# Mutating a minibinder against a DUF2147 protein

The target is a DUF2147 domain-containing protein from Sphingomonadaceae.

Target sequence: MGQAGTNGPGGRRWRVIATAGMALLAGNGAAAAQGNEAVYGVWSNAKGTLHVQTAACGEKLCGSVVWATDKAKTDSLKGGVTHLVGTQLLQEYRRTGTNSWAGRVFVPDMGRTFSSRIQRLPSGELKISGCLVGGLICKSQTWHRVP

Starting minibinder: QDPNWVTLRLPKNEKKYPNPILRLIREIAAQLPDDSDDDVVEVTVNRRKADALYRLLERKYGPGAGAQRLSLAQ

Computed backbone of the complex, before any changes:
């Protein structure tokens, strides 16, 4: 055993006070999450066939399927989606205003992703738009919060 | 409320649009998902990008197709 303890300069391991690593994990994500908190939750699509849980994905907003009807699961096979629950539908939305976000939406039964906007309505509902041709033409749906 | 957006209500089952602008808009909008039970689809069109729409129209239907823009308001 020839190695001397050259690991000497551990004198700054001041007990449990040296928790600096924890601060790095909390600070940045929490601030971005607070900006998006108004739209966190579980949302039903207009048809009532999917429930999507919205949450932070870094400083952005994302949403994944947490519940779906059997018909929605069967229909999603048409778009190549074999595991609909867990699929990320709302992808990396950035906040663009007090009640607005822009990102992308994946539509499972079509197997396609569209540019998208989300608006939080005064009613507390979400108006979600899918767009084509660089945002020239859009259709929207209204999603309702699941209690 | 936004003057840069035109809202259109297009019958879902109508295939005979005499206005070629409405036919093109409906063809493009059909590629978007439709979760509504209504017999019309509500489509918004960005007015600031309308020149691109009219160029597509003239490419597809020939010169003068853009002159039917006024009937889009109906």
């Amino acid at each position: 055993m020839g190695q001397a303890g050259t690991n000497g300069p551990g004198g700054r391991r001041w007990r449990v006070i040296a928790t600096a690593g924890m601060a790095l994990l909390a600070g940045n994500g929490a601030a971005a999450a607070q900006g998006n908190e108004a739209v966190y939750g579980v949302w039903s699509n207009a048809k009532g066939t999917l429930h999507v849980q919205t949450a932070a994905c870094g400083e952005k907003l994302c949403g994944s399927v947490v519940w779906a009807t059997d018909k929605a699961k069967t229909d999603s096979l048409k778009g190549g989606v074999t595991h609909l629950v867990g699929t990320q539908l709302l992808q990396e939305y950035r906040r663009t205003g007090t009640n607005s976000w822009a990102g992308r939406v994946f539509v499972p039964d079509m197997g396609r992703t569209f540019s998208s906007r989300i608006q939080r309505l005064p009613s507390g509902e979400l108006k979600i738009s899918g767009c084509l041709v660089g945002g020239l033409i859009c259709k929207s749906q209204t999603w309702h919060r699941v209690p | 409320q936004d003057p840069n957006w035109v809202t259109l209500r297009l019958p879902k089952n109508e295939k005979k649009y005499p206005n070629p602008i409405l036919r093109l808009i409906r063809e493009i909008a059909a590629q978007l998902p439709d979760d509504s039970d209504d017999d019309v689809v509500e489509v918004t069109v960005n007015r600031r990008k309308a020149d691109a729409l009219y160029r597509l129209l003239e490419r597809k239907y020939g010169p003068g197709a853009g002159a039917q823009r006024l009937s889009l308001a109906q």

All structures and outcomes here are computed rather than measured, with each effect judged by comparing predicted interfaces.

## I to F at position 25, A to N at 29, T to I at 44

In the binder's first helix, I25 rests against target I137 and A29 hydrogen-bonds to the backbone of target K139. On its second strand, T44 pairs backbone to backbone with target C138. Is there room for larger side chains?

The design ranks far worse, with no reliable binding pose. Crowding is plausible, though any of the three could be responsible.

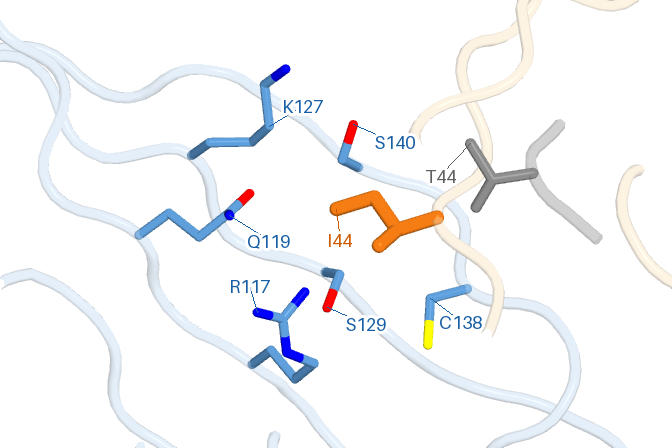
T to I at position 44 near target S129, C138 and S140, with the old side chain gray, the new one orange and target residues blue. Here and below, any dashes link polar atoms that lie close in one sampled model; only those that persist from model to model count as bonds in the text.

## T to S at position 44, N to S at 46, A to P at 73

Binder T44 and N46 pair with the backbones of target C138 and L136, while loop residue A73 has no steady contact. What do two serines and a proline do?

The modelled interaction gets stronger, making this the running best. Both backbone pairings persist, as does packing on L136, so the contacts don't explain the gain.

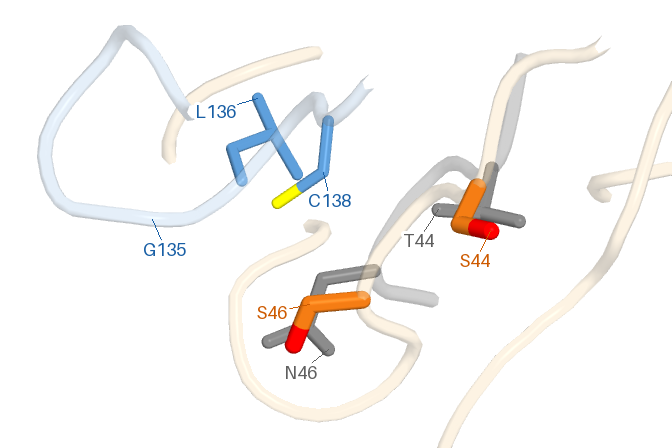
T to S at position 44 and N to S at 46, beside target L136 and C138.

## D to A at position 38, V to I at 41

The binder's D38 sits in a loop without a lasting target contact, and V41 leans on target K139. Does a more hydrophobic pair help?

It ranks lower. I41 still meets K139, and binder P33 even gains a hydrogen bond to that residue's backbone, leaving the drop unexplained.

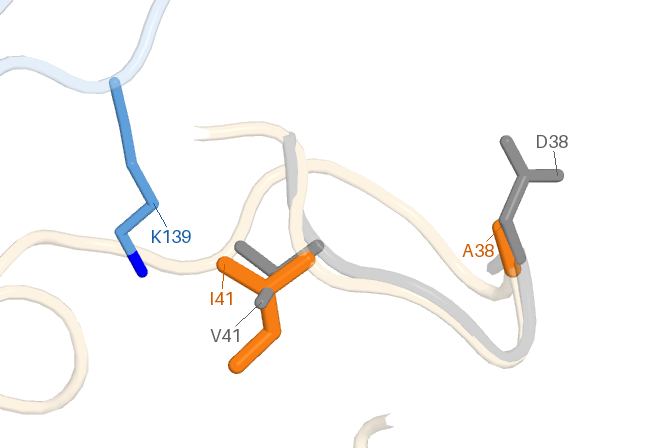
V to I at position 41 and D to A at 38, with target K139.

## I to M at position 28, V to I at 45, S to G at 46

Binder I28 nestles against target L132, V133 and I137. V45 grazes target L136 and I137, and S46 pairs with L136. How does this hydrophobic patch take the changes?

The design ranks much lower, and its placement is uncertain. Flexible glycine may loosen the strand, or the other mutations may disturb packing.

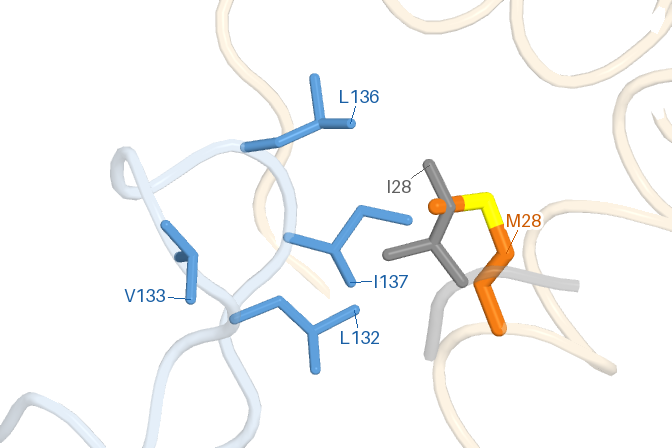
I to M at position 28, near target L132, V133 and I137.

## D to T at position 37, V to A at 45, A to N at 50

Binder D37 only brushes target K47, and V45 and A50 lightly touch target L136. Do such marginal positions matter?

The modelled interaction gets much weaker. T37 now packs against K47, but A45 no longer reaches target I137, N50 has no steady contact, and binder S46 stops packing on L136. Support around L136 may have suffered.

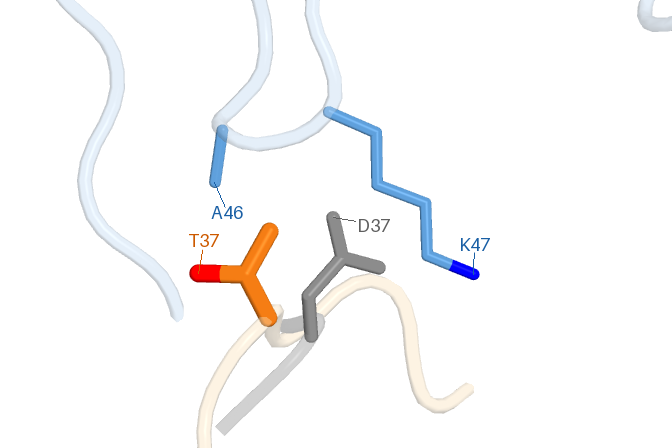
D to T at position 37 near target A46 and K47, with the old binder laid onto the new pose.

## I to L at position 25, A to L at 30, L to F at 32

Binder I25 meets target I137, and A30 skims target K139. Loop residue L32 lies among target F114, G130, C131, L132, C138 and K139. What does extra hydrophobic bulk bring?

The ranking is essentially unchanged, and the running best stays. L25 keeps its contact and L30 has no steady one. F32 adds I137 but loses the hydrogen bond to K139's backbone, as does binder A29, while P33 gains one. Gains and losses may cancel.

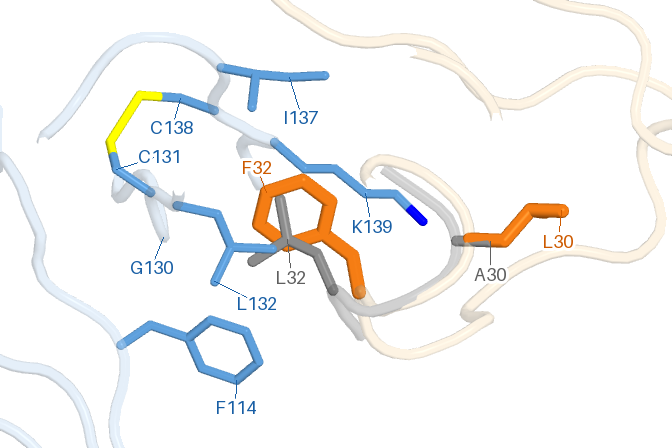
L to F at position 32 and A to L at 30, near target F114, L132 and K139.

## V to I at position 41, D to P at 51

Binder V41 lies against target K139, while D51, in the second helix, has no steady partner. How does isoleucine fare alongside a proline?

The design ranks about level and is not kept. I41 preserves the contact, and P51 adds none. This hints that the earlier drop involving I41 owed more to losing D38.

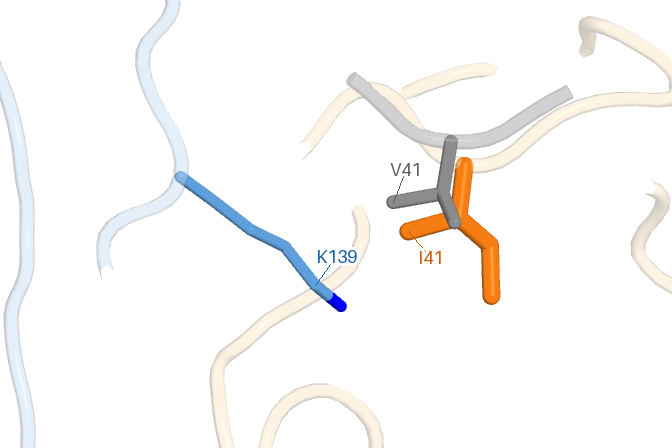
V to I at position 41, beside target K139.

## I to F at position 28, V to N at 45

Binder I28 covers target L132, V133 and I137, with V45 at the fringe of that patch. Do an aromatic ring and a polar amide suit it?

This design ranks worse. F28 keeps the same partners, but N45 loses steady contact. Binder E42 gains salt bridges to target R117 and K127, while S44 loses its pairing with target C138 and L32 its hydrogen bond to target K139. Those backbone bonds may be worth more than the new charge pairs.

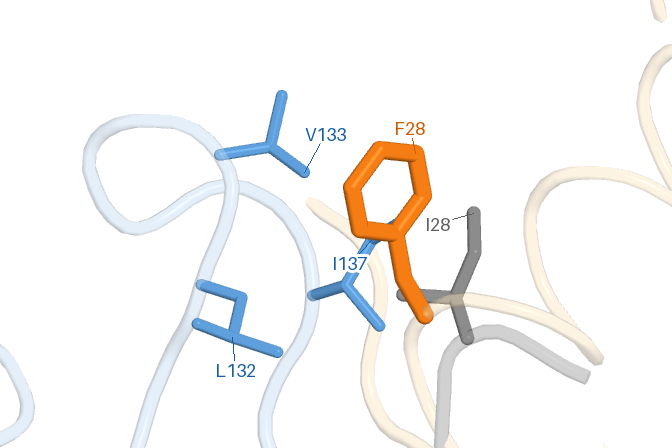
I to F at position 28, against target L132, V133 and I137.

## I to L at position 28, Q to L at 31, D to Y at 35

Binder I28 and Q31 both touch target L132, and loop residue D35 hydrogen-bonds to target Q141. Can greasier side chains take over?

The design ranks far lower, without a dependable pose. Leucine's different branching or the loss of aspartate's polar group might be at fault.

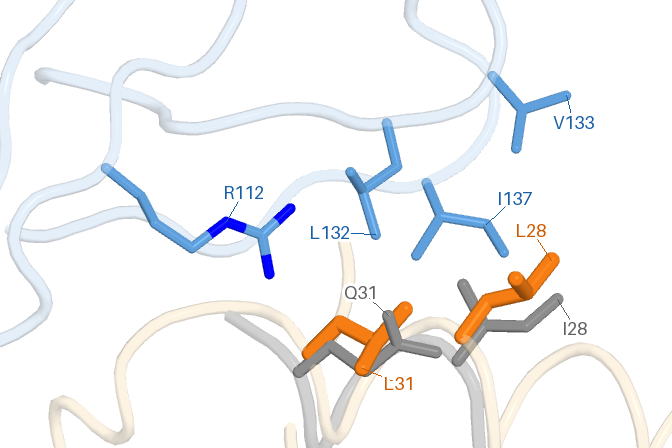
Q to L at position 31 and I to L at 28, near target R112, L132 and V133.

## I to V at position 21, L to V at 57

Neither I21 in the binder's first helix nor L57 in its second has a steady target contact. Does trimming them register?

It does: the design ranks higher and becomes the running best. The valines make no steady contact either, and binder W5 loses target R117. The contacts offer no explanation, though the binder's internal packing may have shifted.

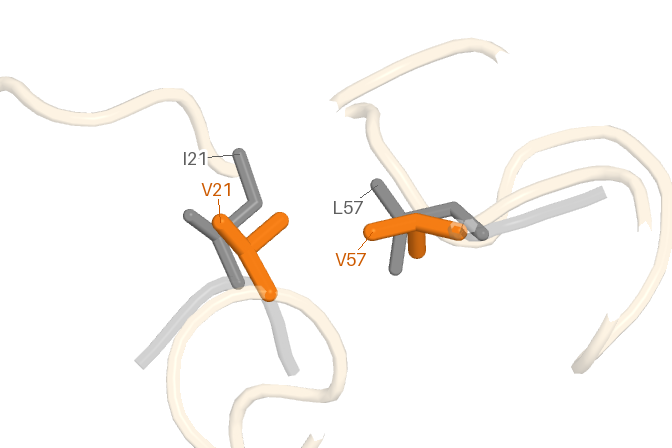
I to V at position 21 and L to V at 57, with no target residue close enough to draw.

## E to Q at position 42, A to G at 50, L to N at 53

Binder E42 grazes target C138 and K139. In the second helix, A50 brushes target L136 and L53 packs against it. What follows from changing all three?

A far worse ranking follows, with no trustworthy pose. Asparagine is a poor partner for leucine, glycine tends to destabilize helices, and glutamine removes a charge. Any could contribute.

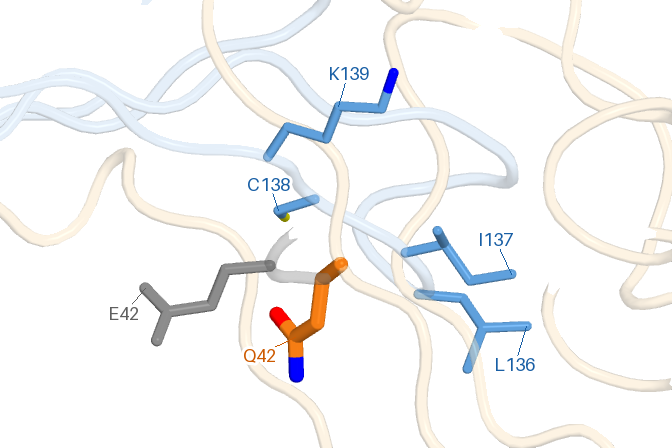
E to Q at position 42 near target C138 and K139, with the variant laid onto the earlier pose.

## E to D at position 42, S to D at 44, V to E at 45

Binder S44 pairs with target C138, flanked by the lighter contacts of E42 and V45. Will this strand accept more acid?

The design ranks much worse, and the prediction cannot place it reliably. Aspartate is a poor strand former, and E45 would bring charge toward hydrophobic target L136 and I137.

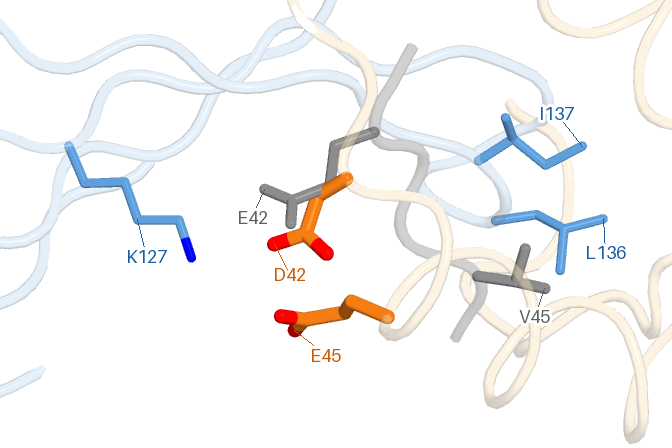
E to D at position 42 and V to E at 45 near target K127, L136 and I137, laid onto the earlier pose.

## L to Y at position 32, A to E at 52

Binder L32 contacts target F114, G130, K139 and their neighbors around L132. A52, in the second helix, has no steady contact. What do tyrosine and glutamate offer?

The modelled interaction strengthens, and both mutations enter the running best. Y32 trades the L132 side for target V105 and V107, keeping F114, G130 and the hydrogen bond to K139's backbone. Binder P33 gains a hydrogen bond to the backbone of target Q141, and D34 a salt bridge to K139. Since E52 only skims target V133, tyrosine's reach is the likelier cause, though it is not tested alone.

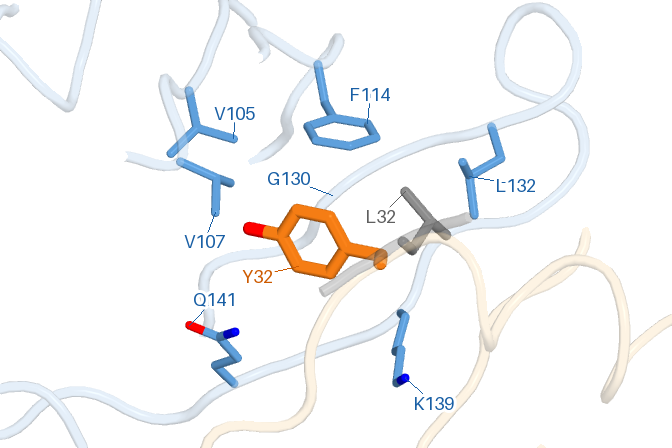
L to Y at position 32, among target V105, V107, F114 and K139.

## D to Q at position 34, V to E at 45

Binder D34 forms that salt bridge with target K139, and V45 sits lightly on target L136 and I137. Can the negative charge move from loop to strand?

The design ranks far lower and lacks a convincing pose. Glutamine cannot form the salt bridge, and glutamate again replaces a hydrophobic residue, so either could be costly.

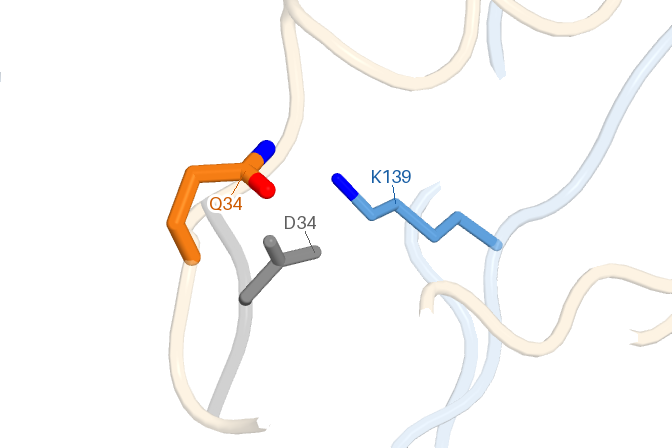
D to Q at position 34 near target K139, with the variant laid onto the earlier pose.

## A to D at position 30, V to I at 41, S to R at 46

Binder A30 skims target K139, V41 packs against it, and S46 pairs with target L136. How do two new charges and an isoleucine fare?

They rank better, giving a new running best. Contacts at all three positions persist, so the cause is unclear. D30 may complement the positive K139, although it barely reaches it, and arginine's long stem may suit L136.

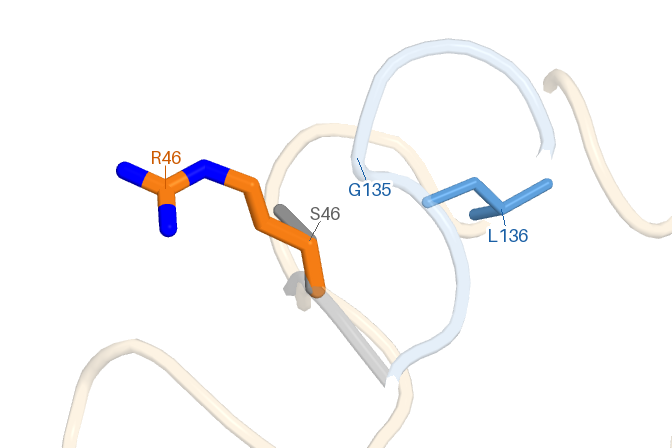
S to R at position 46, beside target G135 and L136.

## I to Q at position 25, S to D at 44, E to P at 52

Binder I25 now only brushes target I137, as E52 does target V133, while S44 still pairs with target C138. Are these positions free to vary?

Together, the mutations rank much lower, with no settled pose. Proline may disrupt the second helix, glutamine may weaken hydrophobic packing, and aspartate may again unsettle the strand.

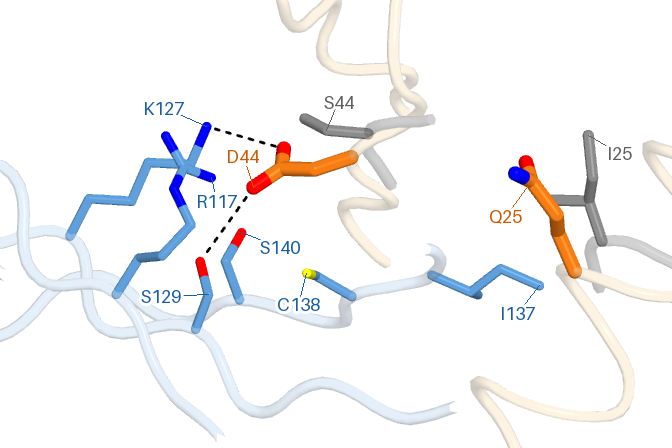
S to D at position 44 and I to Q at 25, near target S129, I137 and C138.

## Y to K at position 32, E to S at 42, R to P at 46

Binder Y32 lies on target V105, V107 and F114. E42 now forms a salt bridge with target K127 and pairs with target S140, and R46 pairs with target L136. Can these contacts be reworked?

The ranking falls steeply, and the pose is uncertain. Lysine brings charge to a hydrophobic site, serine cannot make the salt bridge, and proline lacks the backbone NH used in strand pairing.

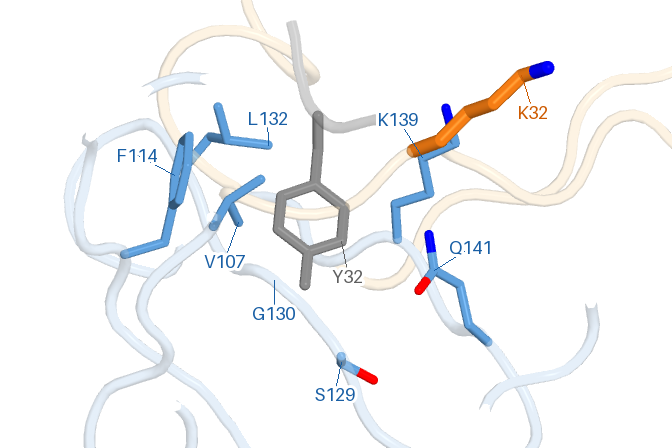
Y to K at position 32 near target V107, F114 and K139, laid onto the earlier pose.

## Y to L at position 32, A to L at 50

Binder Y32 reaches target V105 and V107, while A50 now has no steady contact. What happens with leucine at both?

The modelled interaction weakens. L32 returns toward target L132, giving up both valines, and L50 finds no partner. Binder P33, K49 and L53 lose their contacts with target Q141, G134 and L136, respectively. This fits a benefit from tyrosine, though L50 may share the blame.

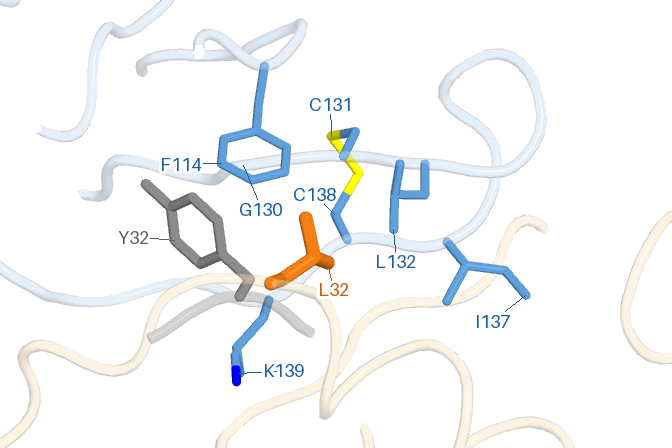
Y to L at position 32, among target F114, L132 and K139.

## Y to V at position 32, E to S at 42, L to Y at 53

Binder Y32 spans target V105, V107 and F114, E42 engages target K127, and L53 rests on target L136. Can the aromatic bulk move to the second helix?

The design ranks far worse. V32 misses V105 and V107, and S42 keeps its backbone pairing with target S140 but loses the salt bridge. Y53 adds target I137, apparently too little to compensate.

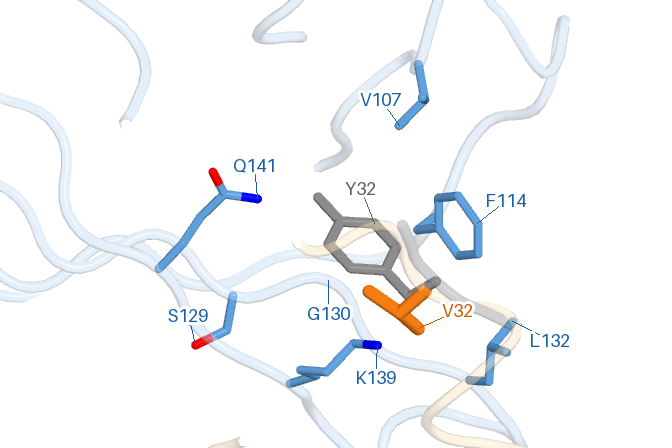
Y to V at position 32, near target V107, F114 and K139.

## What this target wants from a binder

The overall best carries V21, D30, Y32, I41, S44, R46, E52, V57 and P73. It ranks far better than the start, with a confidently predicted interface.

Final sequence: QDPNWVTLRLPKNEKKYPNPVLRLIREIADQYPDDSDDDVIEVSVRRRKADELYRLVERKYGPGAGAQRLSLPQ

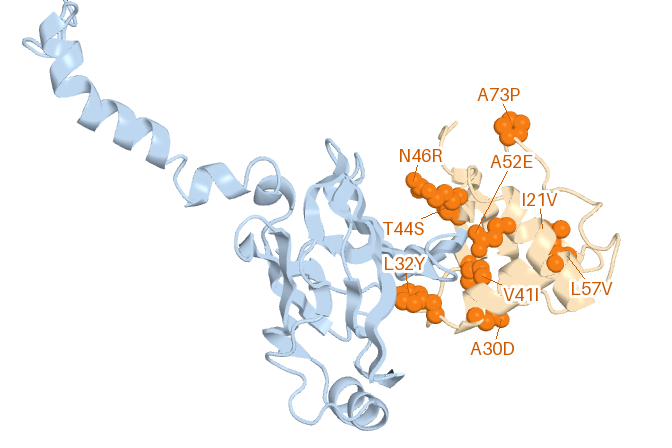
The final complex, with the target pale blue, the binder pale orange and side chains that differ from the start as orange spheres.

The predictions favor a binder strand that pairs with the target's backbone: position 42 with S140, 44 with C138 and 46 with L136. They prefer glutamate at 42, which can reach target K127, a small serine at 44, and valine at 45. Position 46 accommodates asparagine, serine or arginine.

At binder position 32, they favor tyrosine, which reaches across target V105, V107 and F114. Hydrophobic I28 and L53 cover the target's L132, V133, L136 and I137, and valine or isoleucine at 41 rests on target K139. The binder's loop keeps P33 and the polar D34 and D35, with D35 hydrogen-bonding around target N45, A46 and K47.

Most mutations come in groups, so the cautions are tentative. The predictions argue against glycine or proline at 46, aspartate or isoleucine at 44, and valine or lysine at 32. They also favor leaving I28, E42, V45, A50 and L53 alone, since every design that replaces one of them ranks lower.